A binder for this site on the DUF302 domain-containing protein from Caldilineaceae faces a mixed surface. Its strands expose aromatic and aliphatic side chains among acids and arginines, and its loops add more acids. The chemical problem is to cover the nonpolar parts while giving partners to any charges that lose their water.

The target sequence is: MDVASFIEETLLGLAGIPQIVDSMVNVEGPVADGFGFVDDALYLRFYFNERTGTTAFALIQSDERVWGIDCDNRRGWHLHPVDAAQRHEPSDPKTIGEIMGLIAAALEAIVSSAS

The starting design is an antibody Fv: VH: EVQLVQSGAEVKKPGASVKVSCKASGYTFTIHNIYWVRQAPGQGLEWIGEIIIEFDVTNFNEKFKSRATLTVDTSTSTAYLELSSLRSEDTAVYYCARLLPRQYWGQGTLVTVSS VL: DIQMTQSPSSLSASVGDRVTITCKASQNIYIALAWFQQKPGKAPKGLIYSASRLLSGVPSRFSGSGSGTDFTLTISSLQPEDFATYYCQQLNNLPFTFGQGTKVEIK

Structure prediction before any mutation:
Amino acid sequence: MDVASFIEETLLGLAGIPQIVDSMVNVEGPVADGFGFVDDALYLRFYFNERTGTTAFALIQSDERVWGIDCDNRRGWHLHPVDAAQRHEPSDPKTIGEIMGLIAAALEAIVSSAS
Amino acid sequence: EVQLVQSGAEVKKPGASVKVSCKASGYTFTIHNIYWVRQAPGQGLEWIGEIIIEFDVTNFNEKFKSRATLTVDTSTSTAYLELSSLRSEDTAVYYCARLLPRQYWGQGTLVTVSS
Amino acid sequence: DIQMTQSPSSLSASVGDRVTITCKASQNIYIALAWFQQKPGKAPKGLIYSASRLLSGVPSRFSGSGSGTDFTLTISSLQPEDFATYYCQQLNNLPFTFGQGTKVEIK
């Protein structure tokens, strides 16, 4: 997967998540580093490096990670679950579409518990 | 609250090196990038570089690439800028910052290079 | 590198005036633009992120608008504490570049 395809698939997936109202992408060569905003305190950060295959998605609330899923060369795929975002739980490889489903579910849990 | 607290002012001779520290608090240190910016007296702002702490990636303004080093100590939540082969034109206030998605700035560190 | 050009480079205004500062990018930066305030001897203070979003604690008299290449910072009713230099910064591509600044002075 190249950086252009990653951005296209990610932005399309985010458009299907009703809580995400805006996005911003920073691109530098093989790297994408971007954001999907829910509000001023809650947002998605996403990162992709096509050279290393490093891929990360994190939900950040009040400057703390409250959920994540990522892959790097050292650890492979792993999950930071909503109730224990500091943990690195091993995970199977995910497609971007599968990750969008996980993000939507995590956002539903976070937004519902705030009400 | 997010805070970035920098080390104190430095006076250096041409050819020396300086190492400025930036201690972060109030957030998950490893999931936010740290940026370094400087401002010469009476001048505008100039970007030096970034460190993507989570993935151990550094990117530099080409002007500084040969002389600047960015490191972190995650156990103390502290970022460092080291600038070597100092010249009089390196006299400036050096800032650490988080710039994405929102800005938080350190208080600045004046580095004076004079013979 | 993306060049950021602010207009005007300086202006004189009175308390209560509406102040408008513009910033032009040399290429499309979408909404990846921030506005900062800086007073002499002080660190920059963020005002606006993502072109139009106010940072927490920033007075509502500050507003940002624009997308693409043309951006505006507006102060609806200038206060004594607003006399400062204002900068824009693009955050779309490395290196993150700054406008040259707009100094707002008391008339």
């Amino acid at each position: 997967m190249d950086v252009a395809s990653f951005i296209e698939e990610t932005l399309l997936g985010l458009a299907g998540i009703p809580q995400i109202v805006d996005s911003m992408v920073n691109v530098e060569g093989p790297v994408a580093d971007g954001f999907g905003f829910v509000d001023d305190a809650l947002y998605l950060r996403f990162y992709f490096n096509e050279r290393t295959g490093t891929t990360a998605f994190a939900l950040i609330q009040s400057d703390e990670r409250v959920w994540g899923i990522d892959c790097d060369n050292r650890r492979g795929w792993h999950l930071h679950p909503v109730d224990a975002a500091q943990r690195h739980e091993p995970s199977d490889p995910k497609t971007i579409g599968e990750i969008m489903g996980l993000i939507a579910a995590a956002l539903e849990a976070i937004v519902s518990s705030a009400s | 609250e997010v805070q970035l607290v920098q080390s104190g002012a430095e006076v250096k001779k041409p050819g020396a090196s300086v190492k400025v520290s930036c201690k972060a608090s109030g957030y998950t240190f490893t999931i936010h990038n740290i940026y370094w910016v400087r401002q010469a007296p009476g001048q505008g702002l100039e970007w030096i570089g970034e460190i993507i702490i989570e993935f151990d990636v550094t990117n530099f303004n080409e002007k500084f690439k040969s002389r600047a080093t960015l490191t972190v100590d995650t156990s103390t939540s502290t970022a460092y800028l080291e600038l070597s082969s100092l010249r009089s034109e390196d006299t400036a206030v050096y800032y650490c910052a988080r710039l994405l998605p929102r800005q938080y700035w350190g208080q600045g560190t004046l580095v004076t290079v004079s013979s | 590198d993306i060049q950021m050009t602010q207009s005007p480079s300086s202006l004189s205004a009175s308390v209560g005036d509406r102040v408008t500062i513009t910033c032009k990018a040399s290429q499309n930066i979408y909404i990846a633009l921030a506005w900062f305030q800086q007073k002499p001897g002080k660190a920059p203070k963020g005002l606006i992120y993502s072109a139009s979003r106010l940072l927490s604690g920033v007075p509502s008299r500050f507003s940002g608008s624009g997308s693409g290449t043309d951006f505006t910072l507006t102060i609806s009713s200038l206060q004594p504490e607003d006399f400062a230099t204002y900068y824009c910064q693009q955050l779309n591509n490395l290196p993150f570049t700054f406008g040259q600044g707009t100094k707002v002075e008391i008339k």

All structures and effects described here are computed rather than measured. Binder residues carry H: for the heavy chain or L: for the light chain, and target residues have no prefix. Numbering is sequential along each chain and follows no antibody scheme. Each candidate is made from and compared with the current lead, initially the starting design.

The first candidate carries H:R102→D in CDR-H3, where the arginine forms a salt bridge with D63 and a hydrogen bond to the backbone of D40. The variant is predicted to be strongly affinity-lowering. No reliable bound structure emerges, so its contacts are unknown. The likely cause is that a positive charge between two acidic residues becomes a negative one, turning attraction into repulsion.

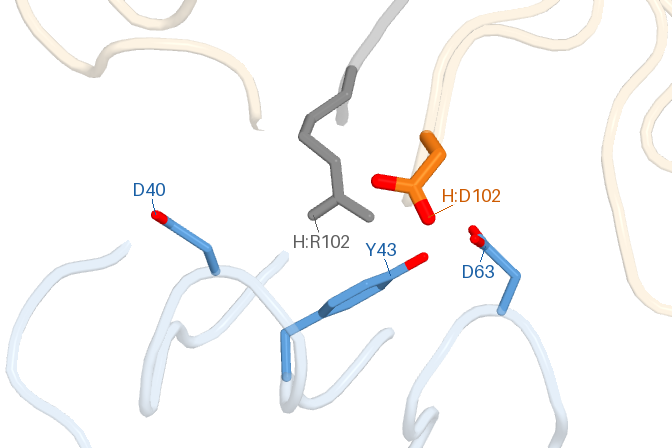
H:R102→D is laid onto the earlier design's pose near D40, Y43 and D63, with the old side chain in gray, the new one in orange and target residues in blue. The close-ups each come from a single predicted structure, whose polar contacts are dashed; a bond that most other predictions lack is treated as absent in the text.

H:Y27→R replaces a CDR-H1 tyrosine that rests against D63. According to the structural model, the substitution decreases binding to the target. The arginine finds no lasting partner and the binder shifts. H:T28 loses hydrogen bonds to D63 and E64, while H:T30 gains one to D63 and H:H32 meets F35 and Y43. The ring may help seat this loop in a way that a flexible cation cannot.

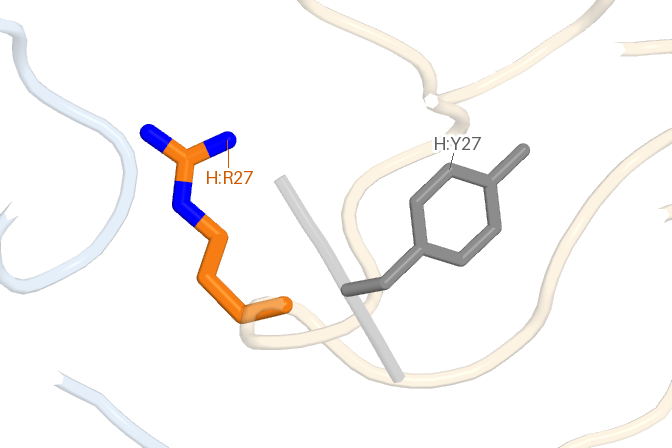
H:Y27→R is shown with the old binder laid onto the new pose and no target residue close enough to be drawn.

In CDR-H2, H:F55→Y adds a hydroxyl to a ring lying against Y47, T54 and A56. Carrying it, the binder is expected to attach more firmly, and this candidate becomes the current lead. The tyrosine keeps the same partners. Elsewhere, H:L100 reaches N26 and L:I31 reaches M24, while H:Y27 and H:T28 lose contacts with D63. The local contacts do not explain the gain.

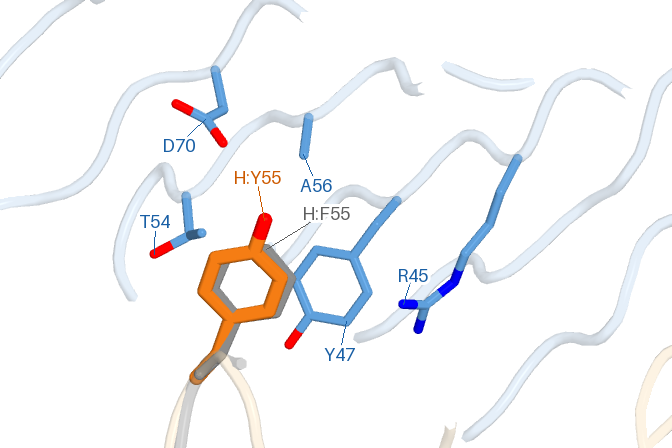
H:F55→Y is shown with R45, Y47, T54, A56 and D70.

H:L100→G removes a CDR-H3 side chain that touches N26 and F35. The prediction: a much worse binder. Glycine only grazes F35, and the hydrogen bonds from H:I31 to R45 and from H:R102 to D40 disappear. Losing the leucine probably leaves a gap over the aromatic surface, and glycine may also loosen the loop.

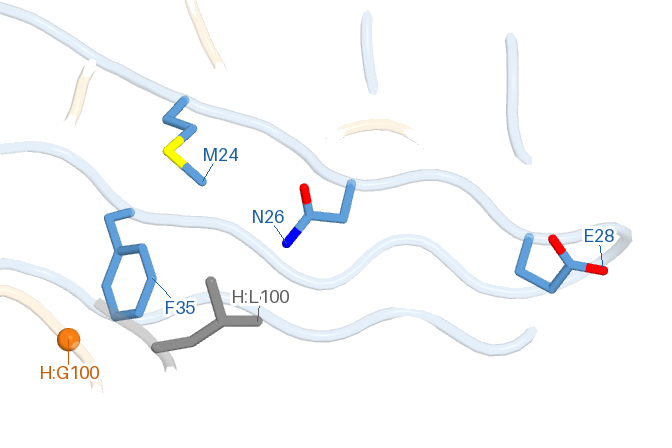
H:L100→G is shown with M24, N26, E28 and F35.

H:I31→D alters a CDR-H1 residue that lies against E64 and R65 and hydrogen-bonds to R45 through its backbone. The substitution is predicted to weaken binding greatly. The variant cannot be placed on the target with confidence. A carboxylate here would plausibly give up nonpolar packing and be repelled by D63 and E64, despite the nearby arginine.

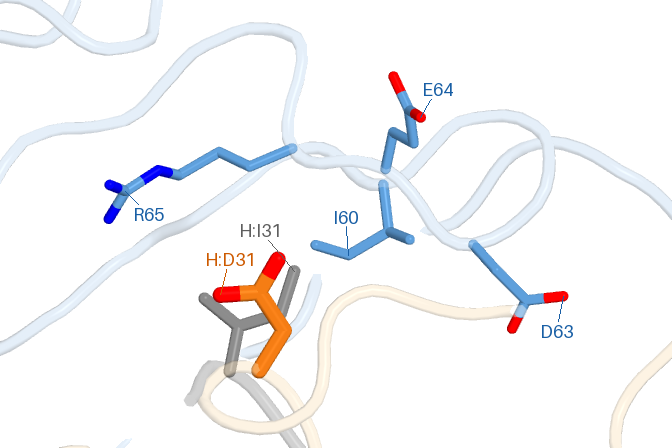
H:I31→D is shown with I60, D63, E64 and R65.

In CDR-L2, L:S50→R lengthens a side chain that touches F37. This variant is computed to be roughly affinity-preserving and is not carried forward. The arginine keeps F37, extends to M24 and forms a salt bridge with D22. The cost of desolvating and ordering a long, charged side chain may cancel what the added contacts offer.

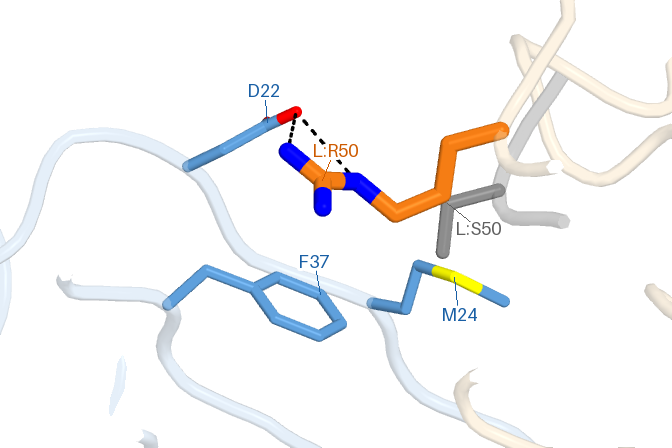
L:S50→R is shown with D22, M24 and F37.

L:R53→V, in the same loop, replaces an arginine that leans on F37 and forms a salt bridge with D40. According to the model, binding decreases sharply. Valine makes no persistent contact with the target. It appears too short to reach F37, and it has no charge to offer the acids at this edge.

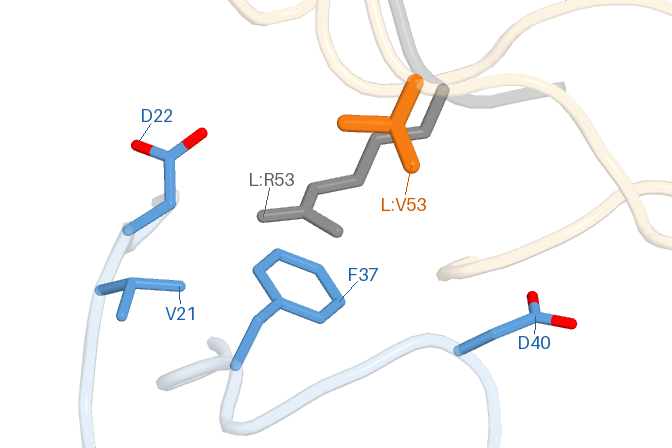
L:R53→V is shown with V21, D22, F37 and D40.

H:I52→S puts a small polar residue in CDR-H2 where isoleucine sits against Y47. With serine, the binder is expected to attach far less firmly. The new side chain has no steady partner, and the hydrogen bond from H:N33 to D33 is lost too. The isoleucine likely provides both nonpolar cover for Y47 and support for neighbouring binder residues.

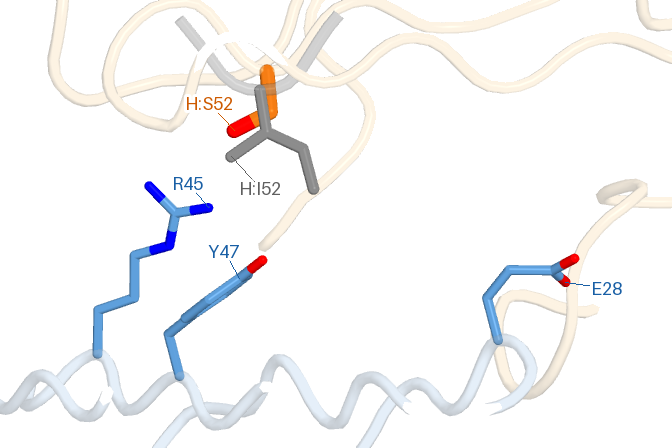
H:I52→S is shown with E28, R45 and Y47.

L:Y49→L changes a framework residue that contacts F37 in the current lead. The computed result: a far worse binder. No trustworthy bound arrangement is found, so any explanation is tentative. Leucine is hydrophobic but lacks the flat ring and the hydroxyl, which suggests that this spot beside F37 and D40 needs more than nonpolar bulk.

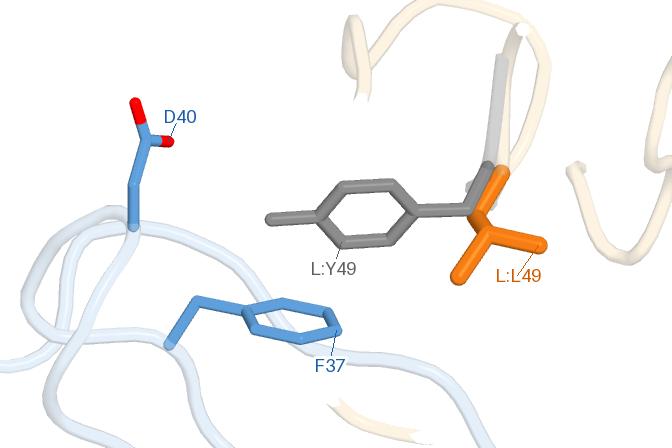
L:Y49→L is laid onto the earlier design's pose, with F37 and D40 drawn.

H:Y55→I exchanges the ring against Y47, T54 and A56 for a branched aliphatic side chain. It leaves predicted binding about unchanged, and the tyrosine stays. Isoleucine retains Y47 and T54 and trades A56 for V31. A ring therefore seems dispensable, although the contacts do not show why phenylalanine fares less well than the other two residues.

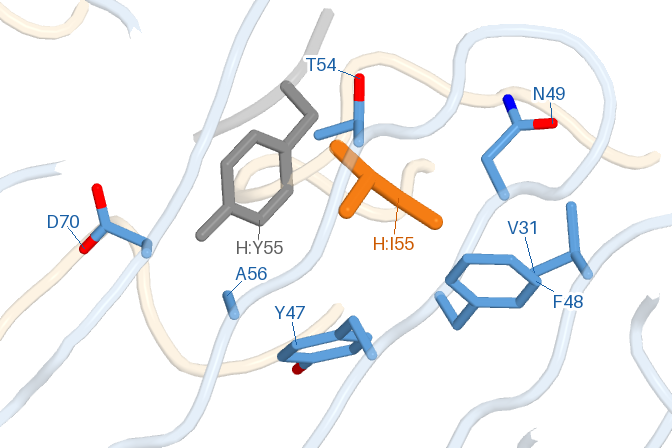
H:Y55→I is shown with nearby target residues including V31, Y47, T54 and A56.

H:I52→W places a large aromatic group where isoleucine meets Y47. The variant is predicted to be strongly affinity-lowering. Tryptophan touches D33 and R45 as well as Y47, but H:N33 loses its hydrogen bond to D33. The indole may crowd this polar cluster. Together with the serine result, this suggests a space suited to a medium-sized hydrophobic residue.

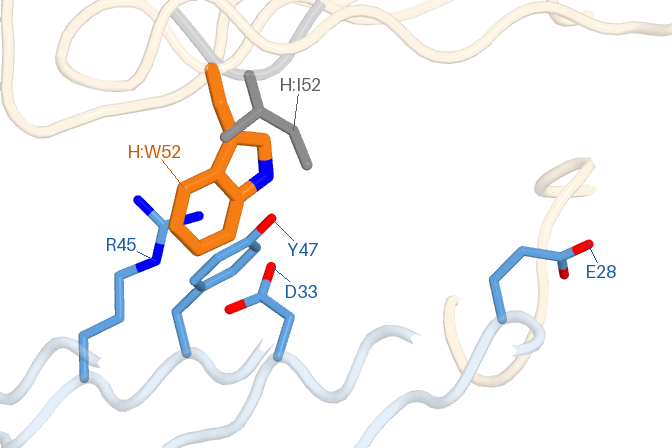
H:I52→W is shown with E28, D33, R45 and Y47.

In CDR-L1, L:A32→L enlarges a residue that sits against M24. In the structural model, the substitution greatly decreases binding. No dependable pose is available to show new contacts. The alanine methyl probably fills the available room already, so leucine would clash with the target or with adjacent binder loops.

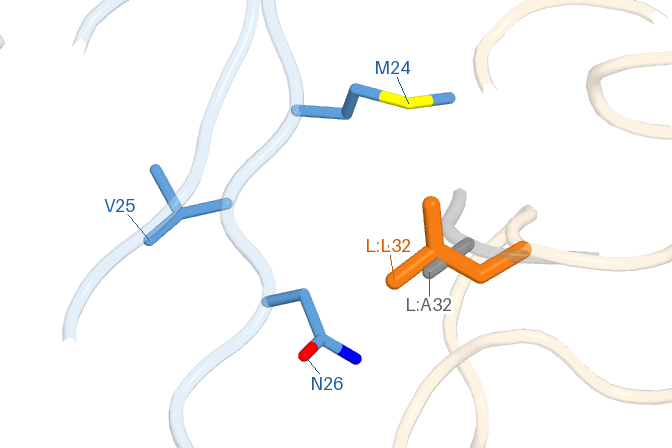
L:A32→L is shown with M24, V25 and N26.

H:H32→L replaces a CDR-H1 histidine that hydrogen-bonds to the backbone of D63. Carrying leucine here, the binder is predicted to attach less firmly. The new side chain only brushes F35, Y43, R45 and I60. It cannot form the hydrogen bond, and these glancing contacts apparently do not replace what the flat, polar ring provides.

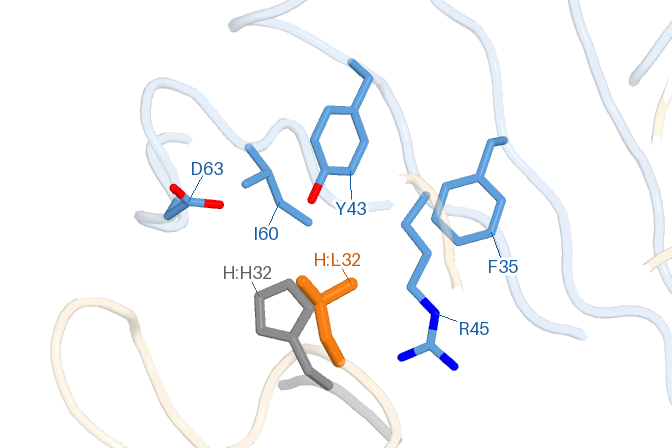
H:H32→L is shown with F35, Y43, R45, I60 and D63.

H:N59→K puts a positive charge in CDR-H2, where asparagine makes only marginal contact with E28. The prediction: a better binder, which becomes the current lead with H:F55→Y retained. Lysine lies along E28, hydrogen-bonds to N26 and forms a salt bridge with D33. Its reach and charge seem to suit this acidic patch, enough to outweigh the lost hydrogen bond from H:N33 to D33. The acidic H:E50 now sits near D33 instead of E28.

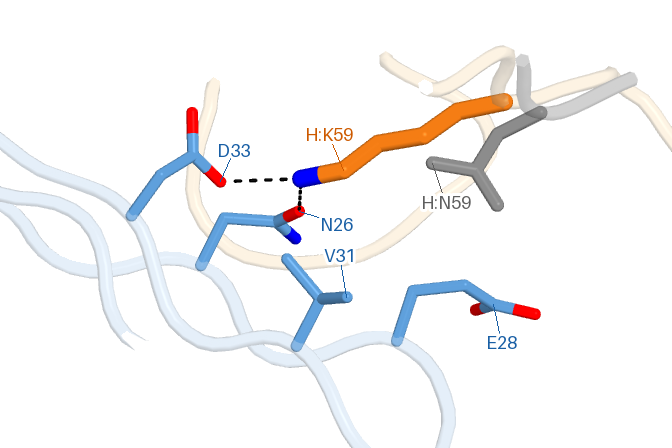
H:N59→K is shown with the old binder laid onto the new pose, near N26, E28, V31 and D33.

H:L99→N makes a CDR-H3 residue polar at a position with no consistent target contact. The substitution strengthens predicted binding and joins the current lead. Asparagine only skims F35. Meanwhile, H:Y27 and H:I31 settle against D63, H:I31 exchanges R65 for I60, and H:T28 loses its hydrogen bonds to E64. Direct contact does not explain the gain, which may arise from how the loops sit.

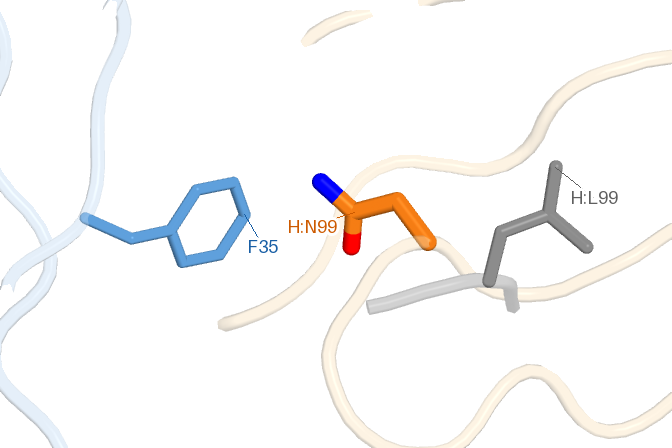
H:L99→N is shown with F35.

The best design overall combines H:F55→Y, H:N59→K and H:L99→N. It is predicted to bind far better than the starting design, and its interface is modelled with confidence.

Its sequence is: VH: EVQLVQSGAEVKKPGASVKVSCKASGYTFTIHNIYWVRQAPGQGLEWIGEIIIEYDVTKFNEKFKSRATLTVDTSTSTAYLELSSLRSEDTAVYYCARNLPRQYWGQGTLVTVSS VL: DIQMTQSPSSLSASVGDRVTITCKASQNIYIALAWFQQKPGKAPKGLIYSASRLLSGVPSRFSGSGSGTDFTLTISSLQPEDFATYYCQQLNNLPFTFGQGTKVEIK

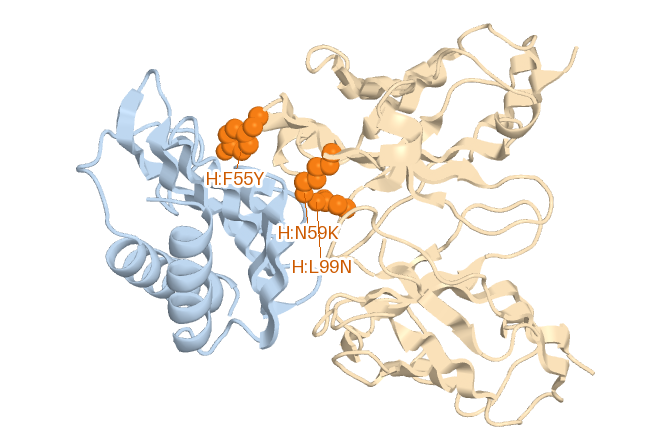
The whole final complex is shown with the target in pale blue, the binder in pale orange and the side chains that differ from the start as orange spheres.

For this target, the predictions favor a closely fitted nonpolar center. In the best design, H:L100, H:P101 and L:Y49 together cover M24, F35, F37 and Y43, with a small L:A32 beside M24. A second patch around Y47 prefers a medium-sized hydrophobic residue at H:52 and accepts tyrosine or isoleucine at H:55. In CDR-H1, the favored residues are an aromatic H:Y27, a nonpolar H:I31 and a hydrogen-bonding H:H32. At H:99, asparagine is preferred to leucine despite scant target contact.

Around that center, the predictions favor positive side chains that reach the target's acids: H:K59 at D33, H:R98 at D63, and H:R102 and L:R53, which end up paired with D40 and D22 respectively. Positive charge alone is not enough, since arginine brings no predicted gain at L:50 and a loss at H:27. The predictions argue against acids at H:31 or H:102, shrinking H:L100, H:I52 or L:R53, trading the ring of L:Y49 for leucine, and adding bulk at H:52 or L:32.